Nanobody mutations against a bacterial MIP18 family-like domain-containing protein

The nanobody covers a surface of this MIP18 family-like domain made of several loops and a helical stretch near the C-terminus. The structures and effects described here are predictions from a structural model, plausible but never measured.

Target sequence: METTTLTEAELKEEIVKAIKRVYDPEIPVDVYELGLIYDLKIFPVNNVYVSMTLTSPSCPSAGTLPGEVEQRIREVEGVNDVSLELTFDPPYTTEMMSEEARLELGFM

Starting nanobody: EVQLVESGGGLVQAGGSLRLFCAASGFTFDDDPDAWLRQAPGKRREWVATIQYDGTAYYADSVKDRFTISRDNAKNTVSLQMNSLKPEDTAIYFCARIVEYSEGGLSGIRFYWGQGTQVTVSS

The predicted pose of the binder on its target:
């Protein structure tokens, strides 16, 4: 039976994978590739802090998307607790997307 | 009111061709990128192709060299020529316009979607 003690870097990789399963309901790109995750930090005993934004302050998914991100992170093995902050500072721009997403959406 | 209307879908045999059209109206500016996306039964909507106002085009690997996106700026229309169609191309095809905006020091993007047009490729 595998016994895993993940390094912080390995745990962060698993958290990113979990975040990439969450998609914006209007934009067919995952929230990580869109650049909606402003900060992701792991603290002692694997308490996770995430700071994120939305593509619009008036986005219809504002009530659901942060909860989905938080839940997916909580489901990662080894994560103790999750603190999610929704922020609009700095304002979101298309410059925050990954290069791949920018290419697909025509912002190159 | 902004509107995108797709047309041109239908039933076609594998190896055949179809041309989809998308007419845009009601937008304040018409120089934003336009895209085609598709959704097969039971799958997420996937990106197919994007065209910028200047005609620069990008394609998903799965359709590259078979599909051509084009834009008629005078008519405010976008089209998708689909050649060498395969059964896995069966999907509802959606036209979208991808608008970057800024309000009160906040910025974002918004997709405007058409209703979709069905393409069915029989083997």
């Amino acid at each position: 039976m595998e016994t895993t003690t993940l390094t912080e870097a390995e745990l962060k990789e698993e958290i990113v994978k979990a975040i990439k399963r969450v998609y914006d309901p209007e934009i067919p790109v995952d929230v990580y590739e869109l650049g909606l995750i402003y900060d992701l930090k792991i603290f002692p005993v694997n308490n996770v802090y995430v700071s994120m934004t939305l593509t619009s302050p008036s986005c219809p998914s504002a009530g659901t998307l942060p909860g989905e991100v938080e839940q997916r992170i909580r489901e990662v093995e080894g994560v103790n607790d999750v603190s999610l902050e929704l922020t609009f500072d700095p304002p979101y721009t298309t410059e925050m997307m990954s290069e791949e997403a920018r290419l697909e959406l025509g912002f190159m | 009111e902004v509107q995108l209307v797709e047309s041109g879908g239908g039933l076609v045999q594998a190896g055949g061709s179809l041309r989809l059209f998308c007419a845009a109206s009601g937008f304040t500016f018409d120089d934003d990128p336009d895209a085609w996306l598709r959704q097969a039964p039971g799958k997420r909507r996937e990106w197919v192709a994007t065209i910028q106002y200047d005609g620069t085009a990008y394609y998903a690997d799965s359709v590259k060299d078979r599909f051509t996106i084009s834009r008629d700026n005078a008519k405010n229309t976008v089209s998708l020529q689909m050649n060498s169609l395969k059964p896995e191309d069966t999907a509802i095809y959606f036209c979208a316009r991808i608008v970057e905006y800024s309000e009160g020091g906040l910025s974002g993007i918004r997709f405007y979607w058409g209703q979709g047009t069905q393409v069915t490729v029989s083997s």

Numbering is sequential along each chain and follows no antibody scheme. At the start, binder CDR2 lies against target L103, E104 and G106, while framework residues touch target Y23, E26, P28 and E104. CDR3 reaches the target around I27, S56, T94 and F107. Each mutant is made from and compared with the parent, the best design so far.

Mutant 1. T50Y, Y58W, E100S and Y101T are evaluated together, and the predicted effect on binding is unfavorable. In the parent's CDR2, T50 hydrogen-bonds to the backbone of target E104 and Y58 rests on target L103. In CDR3, E100 and Y101 hydrogen-bond to target T94 and S56, respectively. The mutant cannot be placed reliably, so the cause is unclear and the starting design stays.

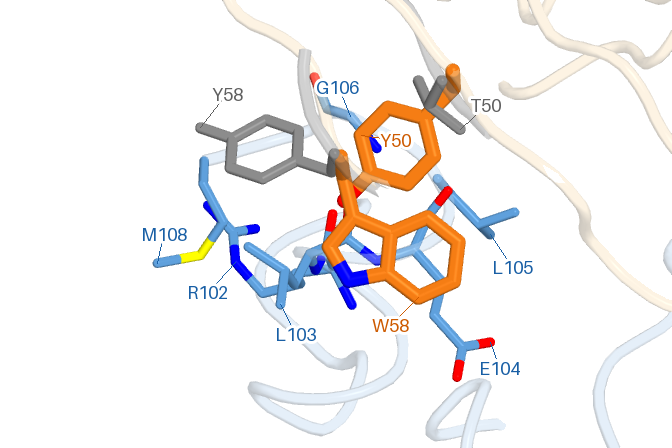
T50Y and Y58W near target L103, E104 and G106, with old side chains gray, new ones orange and target residues blue. Each close-up shows one of several predicted models, with close polar atoms joined by dashes; the description keeps to bonds found in a majority of the models.

Mutant 2. With Y101L and F111W, the interface is predicted to bind worse. Leucine lacks the hydroxyl that Y101 can offer target S56, and tryptophan may be too bulky where F111 fits against target I27, P28 and L105. There is no dependable pose to check either idea.

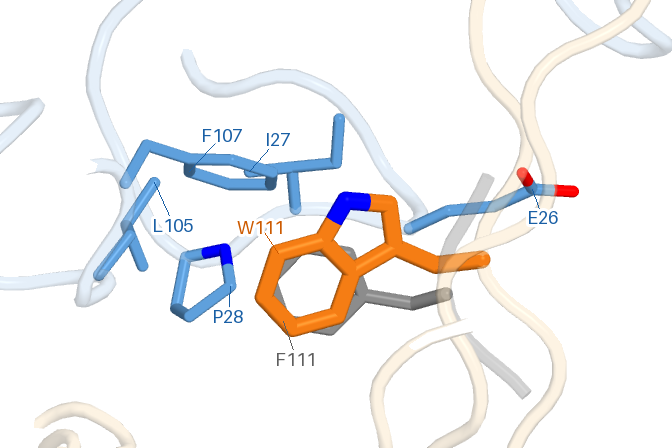
F111W beside target I27, P28, L105 and F107.

Mutant 3. As a variant of the parent, E100G with G105K is a weaker binder in the model. Glycine removes the side chain that hydrogen-bonds to target T94, while lysine adds bulk where binder G105 only grazes target P91. Both could alter the shape of CDR3, but the mutant's placement is uncertain.

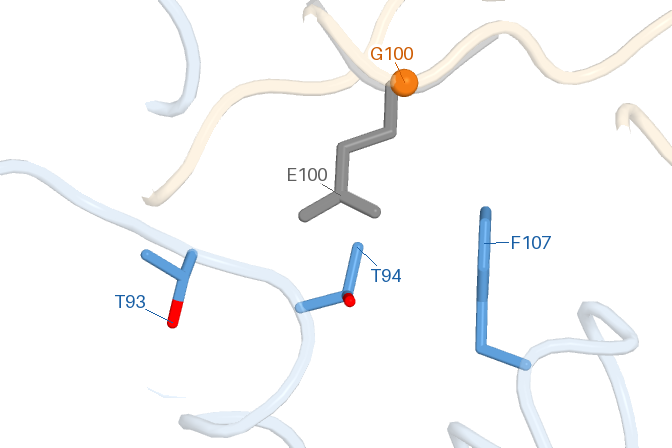
Binder E100G, overlaid on the parent's pose, near target T93, T94 and F107.

Mutant 4. After P33L, Y101L, S107G and G108T, binding is expected to be reduced. In the parent, P33 of CDR1 contacts target G106, Y101 and S107 hydrogen-bond to target S56 and Y92, and G108 skims target T55 and Y92. The new contacts cannot be read with confidence, and the starting design remains the parent.

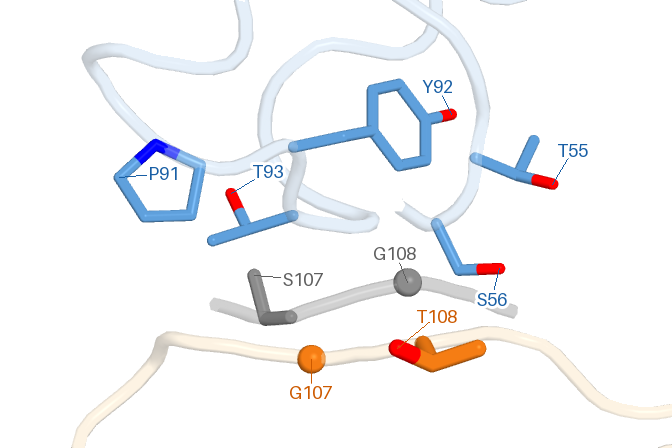
S107G and G108T near target T55, S56 and Y92.

Mutant 5. Y58R and L106R are assessed as a pair, and the computed call is strongly favorable. Binder R58 keeps the contact with target L103, while R106 retains target P57 and extends to P91. Binder S107 gains a backbone-to-backbone hydrogen bond with target Y92 and a bond to the backbone of T94. Binder Q52 settles against target G106, although Y101 loses its bond to target S56. Better seating of CDR3 may explain the gain, but neither mutation is tested alone. Both carry forward.

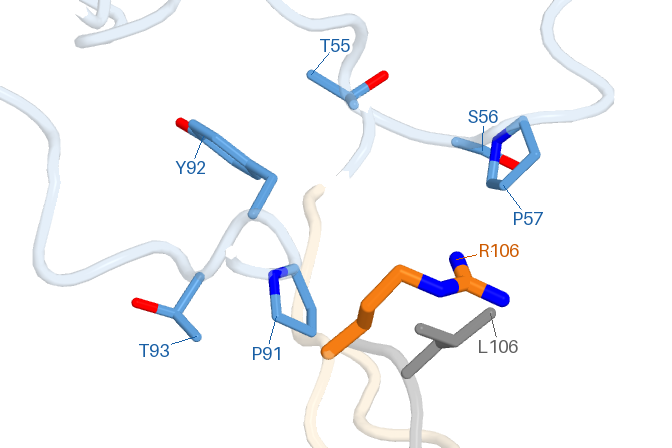
L106R, with the two binders overlaid, near target P57, P91 and Y92.

Mutant 6. With Q52R and E100K, the modelled interface binds better. Binder R52 keeps glutamine's packing and hydrogen bond at target G106 and adds the same at M108, plausibly because its longer side chain reaches more backbone oxygens. Binder K100 still lies against target T94 and F107, trading the hydrogen bond to T94 for a salt bridge with target E95. Binder R106 also gains a bond to the backbone of target T55. This mutant becomes the parent.

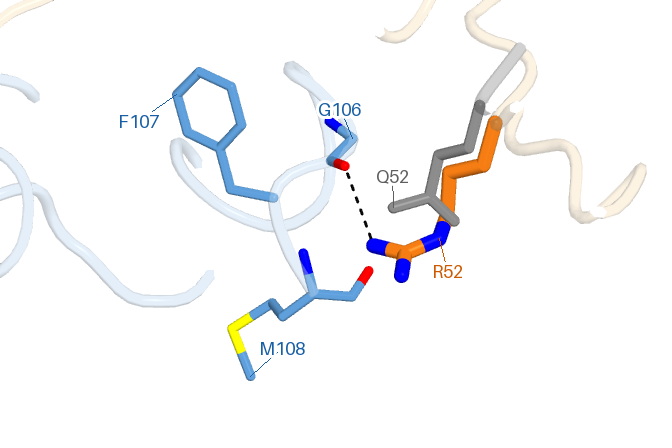
Q52R beside target G106, F107 and M108.

Mutant 7. The variant carrying S102Y, R106W, G108Y and R110Y is a stronger predicted binder than its parent. W106 gives up arginine's hydrogen bond but spreads across target T55, S56, P57, F88, P91 and Y92, and Y108 adds packing against target S56 and P57. Broad rings probably suit this patch of prolines and aromatics. Binder Y102 only brushes target T93, and Y110 makes no lasting contact. Binder K100 loses its salt bridge, and S107 exchanges a hydrogen bond to the side chain of target T94 for packing. All four mutations are kept.

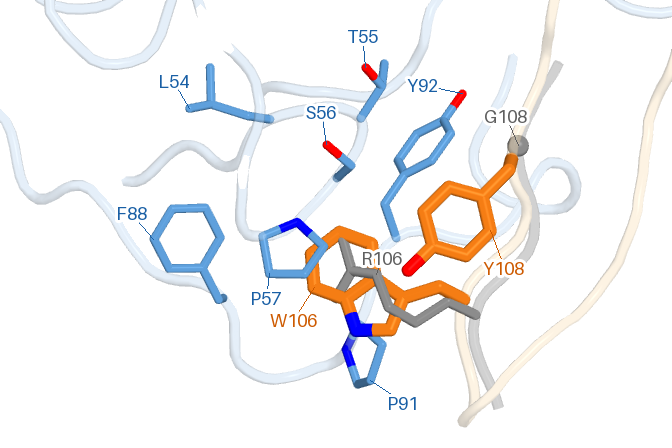
R106W and G108Y near target S56, P57, F88, P91 and Y92.

Mutant 8. Predicted binding after G105Y and S107N is sharply reduced. Despite its size, Y105 only grazes target P91 and T93. Binder N107 and K100 gain hydrogen bonds to target T94, but position 107 loses its backbone pairing with target Y92. That pairing may matter more than the added bonds, though losing the flexible glycine could also contribute.

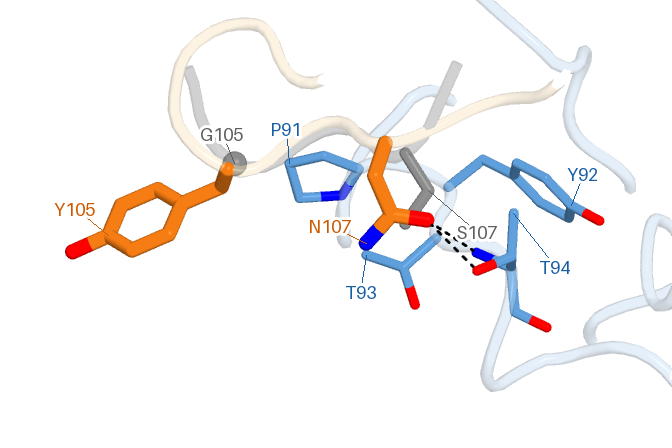
S107N and G105Y beside target P91, Y92, T93 and T94.

Mutant 9. R52K, R58S, S107D and Y108F are evaluated together, and the predicted call is about neutral. K52 loses the hydrogen bond to target G106 and packing against M108, and S58 loses the salt bridge that the parent's R58 now makes with target E100. D107 preserves the backbone pairing with target Y92 and, like binder K100, adds a bond to target T94. F108 packs as tyrosine does, suggesting the hydroxyl is dispensable. Gains and losses may cancel, and the parent is retained.

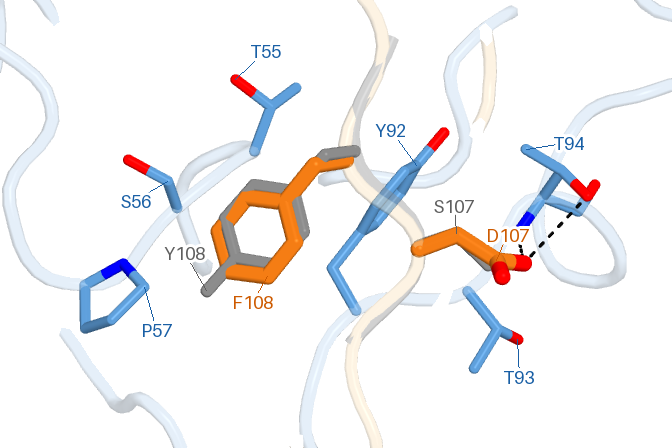
S107D and Y108F near target S56, P57, Y92 and T94.

Mutant 10. With S107Y and Y108L, the interface is computed to bind far worse. Y107 touches only target T93, losing serine's bonds to target Y92 and T94. L108 scarcely reaches the target loop that tyrosine covers, and binder W106 loses target T55. A ring may be too large at 107 yet useful at 108.

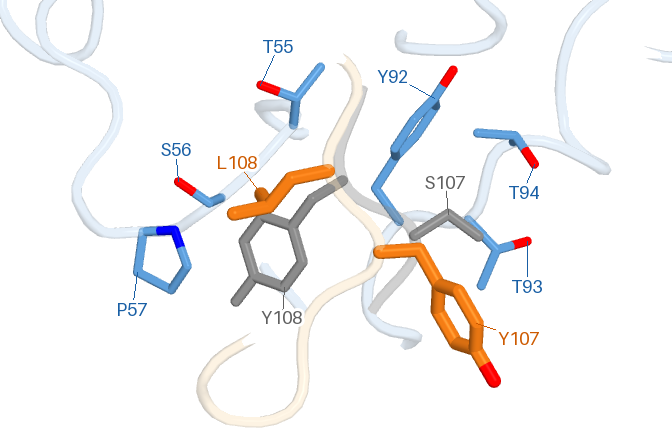
S107Y and Y108L near target T55, S56, P57 and T93.

Mutant 11. The variant with K100F, W106F, I109M and F111R is predicted to be a much weaker binder. It shrinks the ring at 106 and replaces K100 and I109, which both contact target T94 and F107. It also puts a charge where F111 meets the nonpolar target residues I27, P28 and L105. That charge is a plausible liability, but no reliable pose emerges to show it.

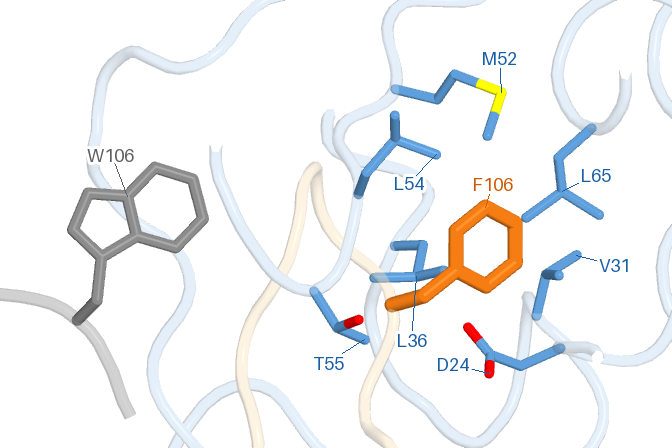
W106F, overlaid on the parent's pose, with target M52, L54 and T55.

Mutant 12. After T50Y, R52T, Y108N and I109T, expected binding falls steeply. Threonine at 52 is probably too short to match arginine's bonds to target G106 and M108. N108 and T109 put smaller, polar groups where the parent covers target P57, I27 and F107. The model finds no convincing placement, so these explanations remain conjecture.

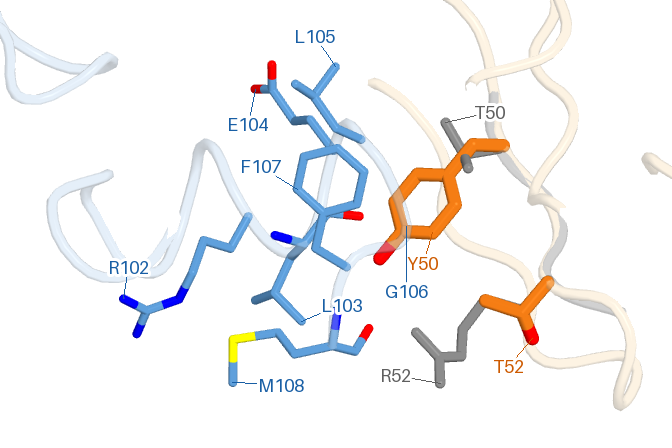
T50Y and R52T, overlaid on the parent's pose, near target E104, G106 and M108.

Mutant 13. G105Y and F111H are assessed together, and the prediction is strongly unfavorable. The parent's G105 has only glancing contact with target P91 to T93, whereas F111 sits against target I27, P28 and L105. Histidine may be too polar for that patch. However, the pose is uncertain, and G105Y, shared with mutant 8, could also be responsible.

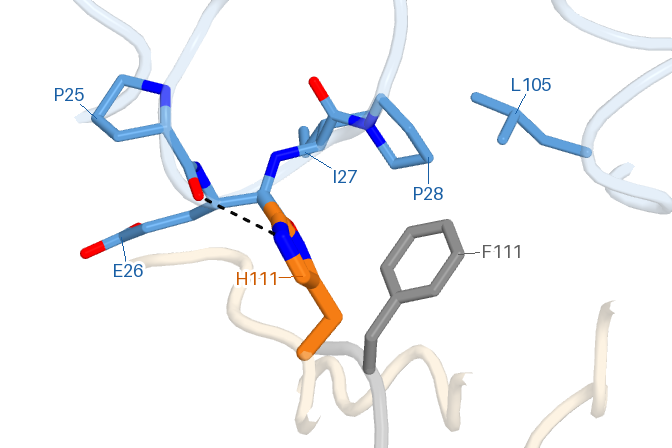
F111H beside target I27, P28 and L105.

Mutant 14. With W106S and I109S, the interface is predicted to bind far worse. Small polar serines replace both the broad tryptophan and the isoleucine that meets target I27, T94 and F107. Lost nonpolar packing is the likely cause, although there is no trustworthy pose to confirm it.

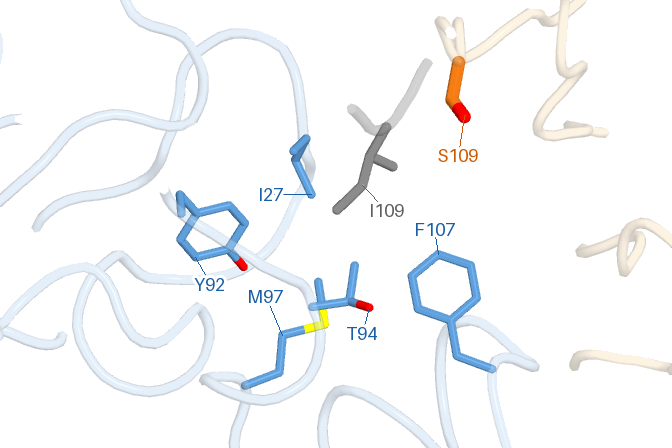
I109S, overlaid on the parent's pose, near target I27, T94 and F107.

Mutant 15. Relative to the parent, T50N with S107Y is a much weaker binder in the model. N50 adds a hydrogen bond to the backbone of target L103 but stops packing against E104. Y107 again loses the bonds to target Y92 and T94. Nearby, binder W106 loses target T55 and Y92, and binder Y108 loses target P57. The resemblance to mutant 10 suggests that tyrosine at 107 displaces this stretch of CDR3.

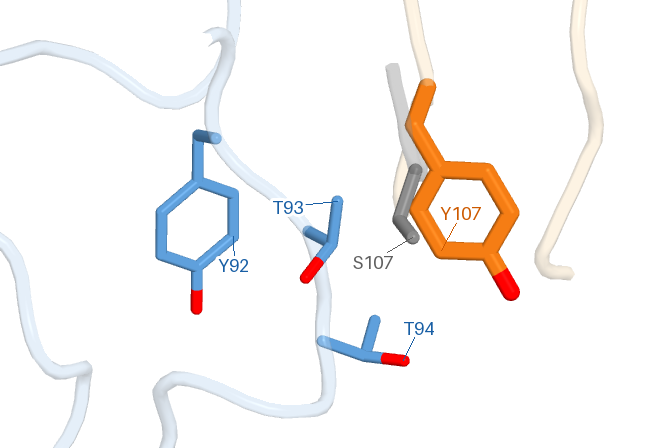
S107Y beside target Y92, T93 and T94.

Mutant 16. Computed binding after W106D and I109L is greatly reduced. Of tryptophan's contacts, D106 retains only target P91, while L109 keeps isoleucine's partners and adds target M97. Binder S107 loses its pairing with target Y92 and packing against T93, and binder R52 no longer packs against target M108. A new hydrogen bond from framework R44 to target Y23 does not compensate. The contacts point to W106D as the likelier cause.

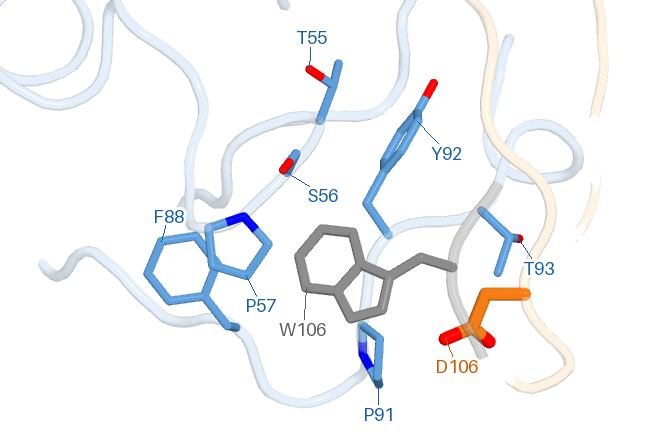
W106D near target T55, P57, F88, P91 and Y92.

The best design overall is mutant 7, predicted to bind far better than the start and modelled with a confident interface. It carries Q52R, Y58R, E100K, S102Y, L106W, G108Y and R110Y.

Final nanobody: EVQLVESGGGLVQAGGSLRLFCAASGFTFDDDPDAWLRQAPGKRREWVATIRYDGTARYADSVKDRFTISRDNAKNTVSLQMNSLKPEDTAIYFCARIVKYYEGGWSYIYFYWGQGTQVTVSS

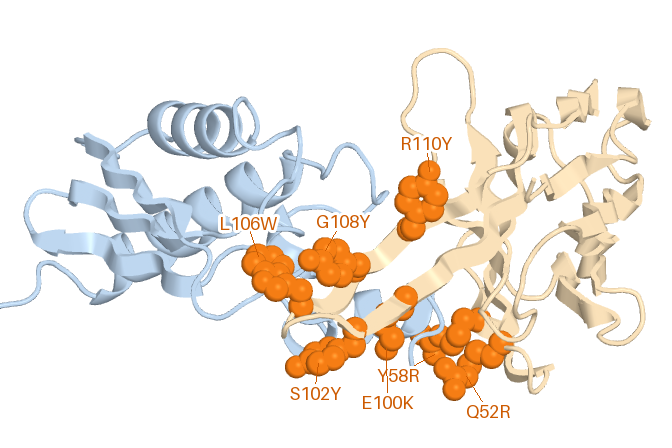
The final complex, with the target pale blue, the binder pale orange and side chains that differ from the start as orange spheres.

The predictions favor a CDR3 that combines broad packing with close backbone contact. That means tryptophan at 106 for the patch around target P57, F88 and P91, and an aromatic ring at 108 against target S56 and P57. Between them, position 107 favors a small residue that preserves backbone pairing with target Y92: serine, or possibly aspartate. Nonpolar residues at binder 109 and 111 cover target I27, P28, L105 and F107.

In CDR2, the favored design keeps T50 against target E104, with a long hydrogen-bond donor at 52 for the target's C-terminal backbone and arginine at 58 near target E100 and L103. Lysine at 52 and serine at 58 appear tolerable in one combination. The predictions argue against tyrosine at binder 50, 105 or 107, small polar residues at 106 or 109, and polar or larger replacements for F111. Because every mutant combines mutations, each of these preferences is an inference.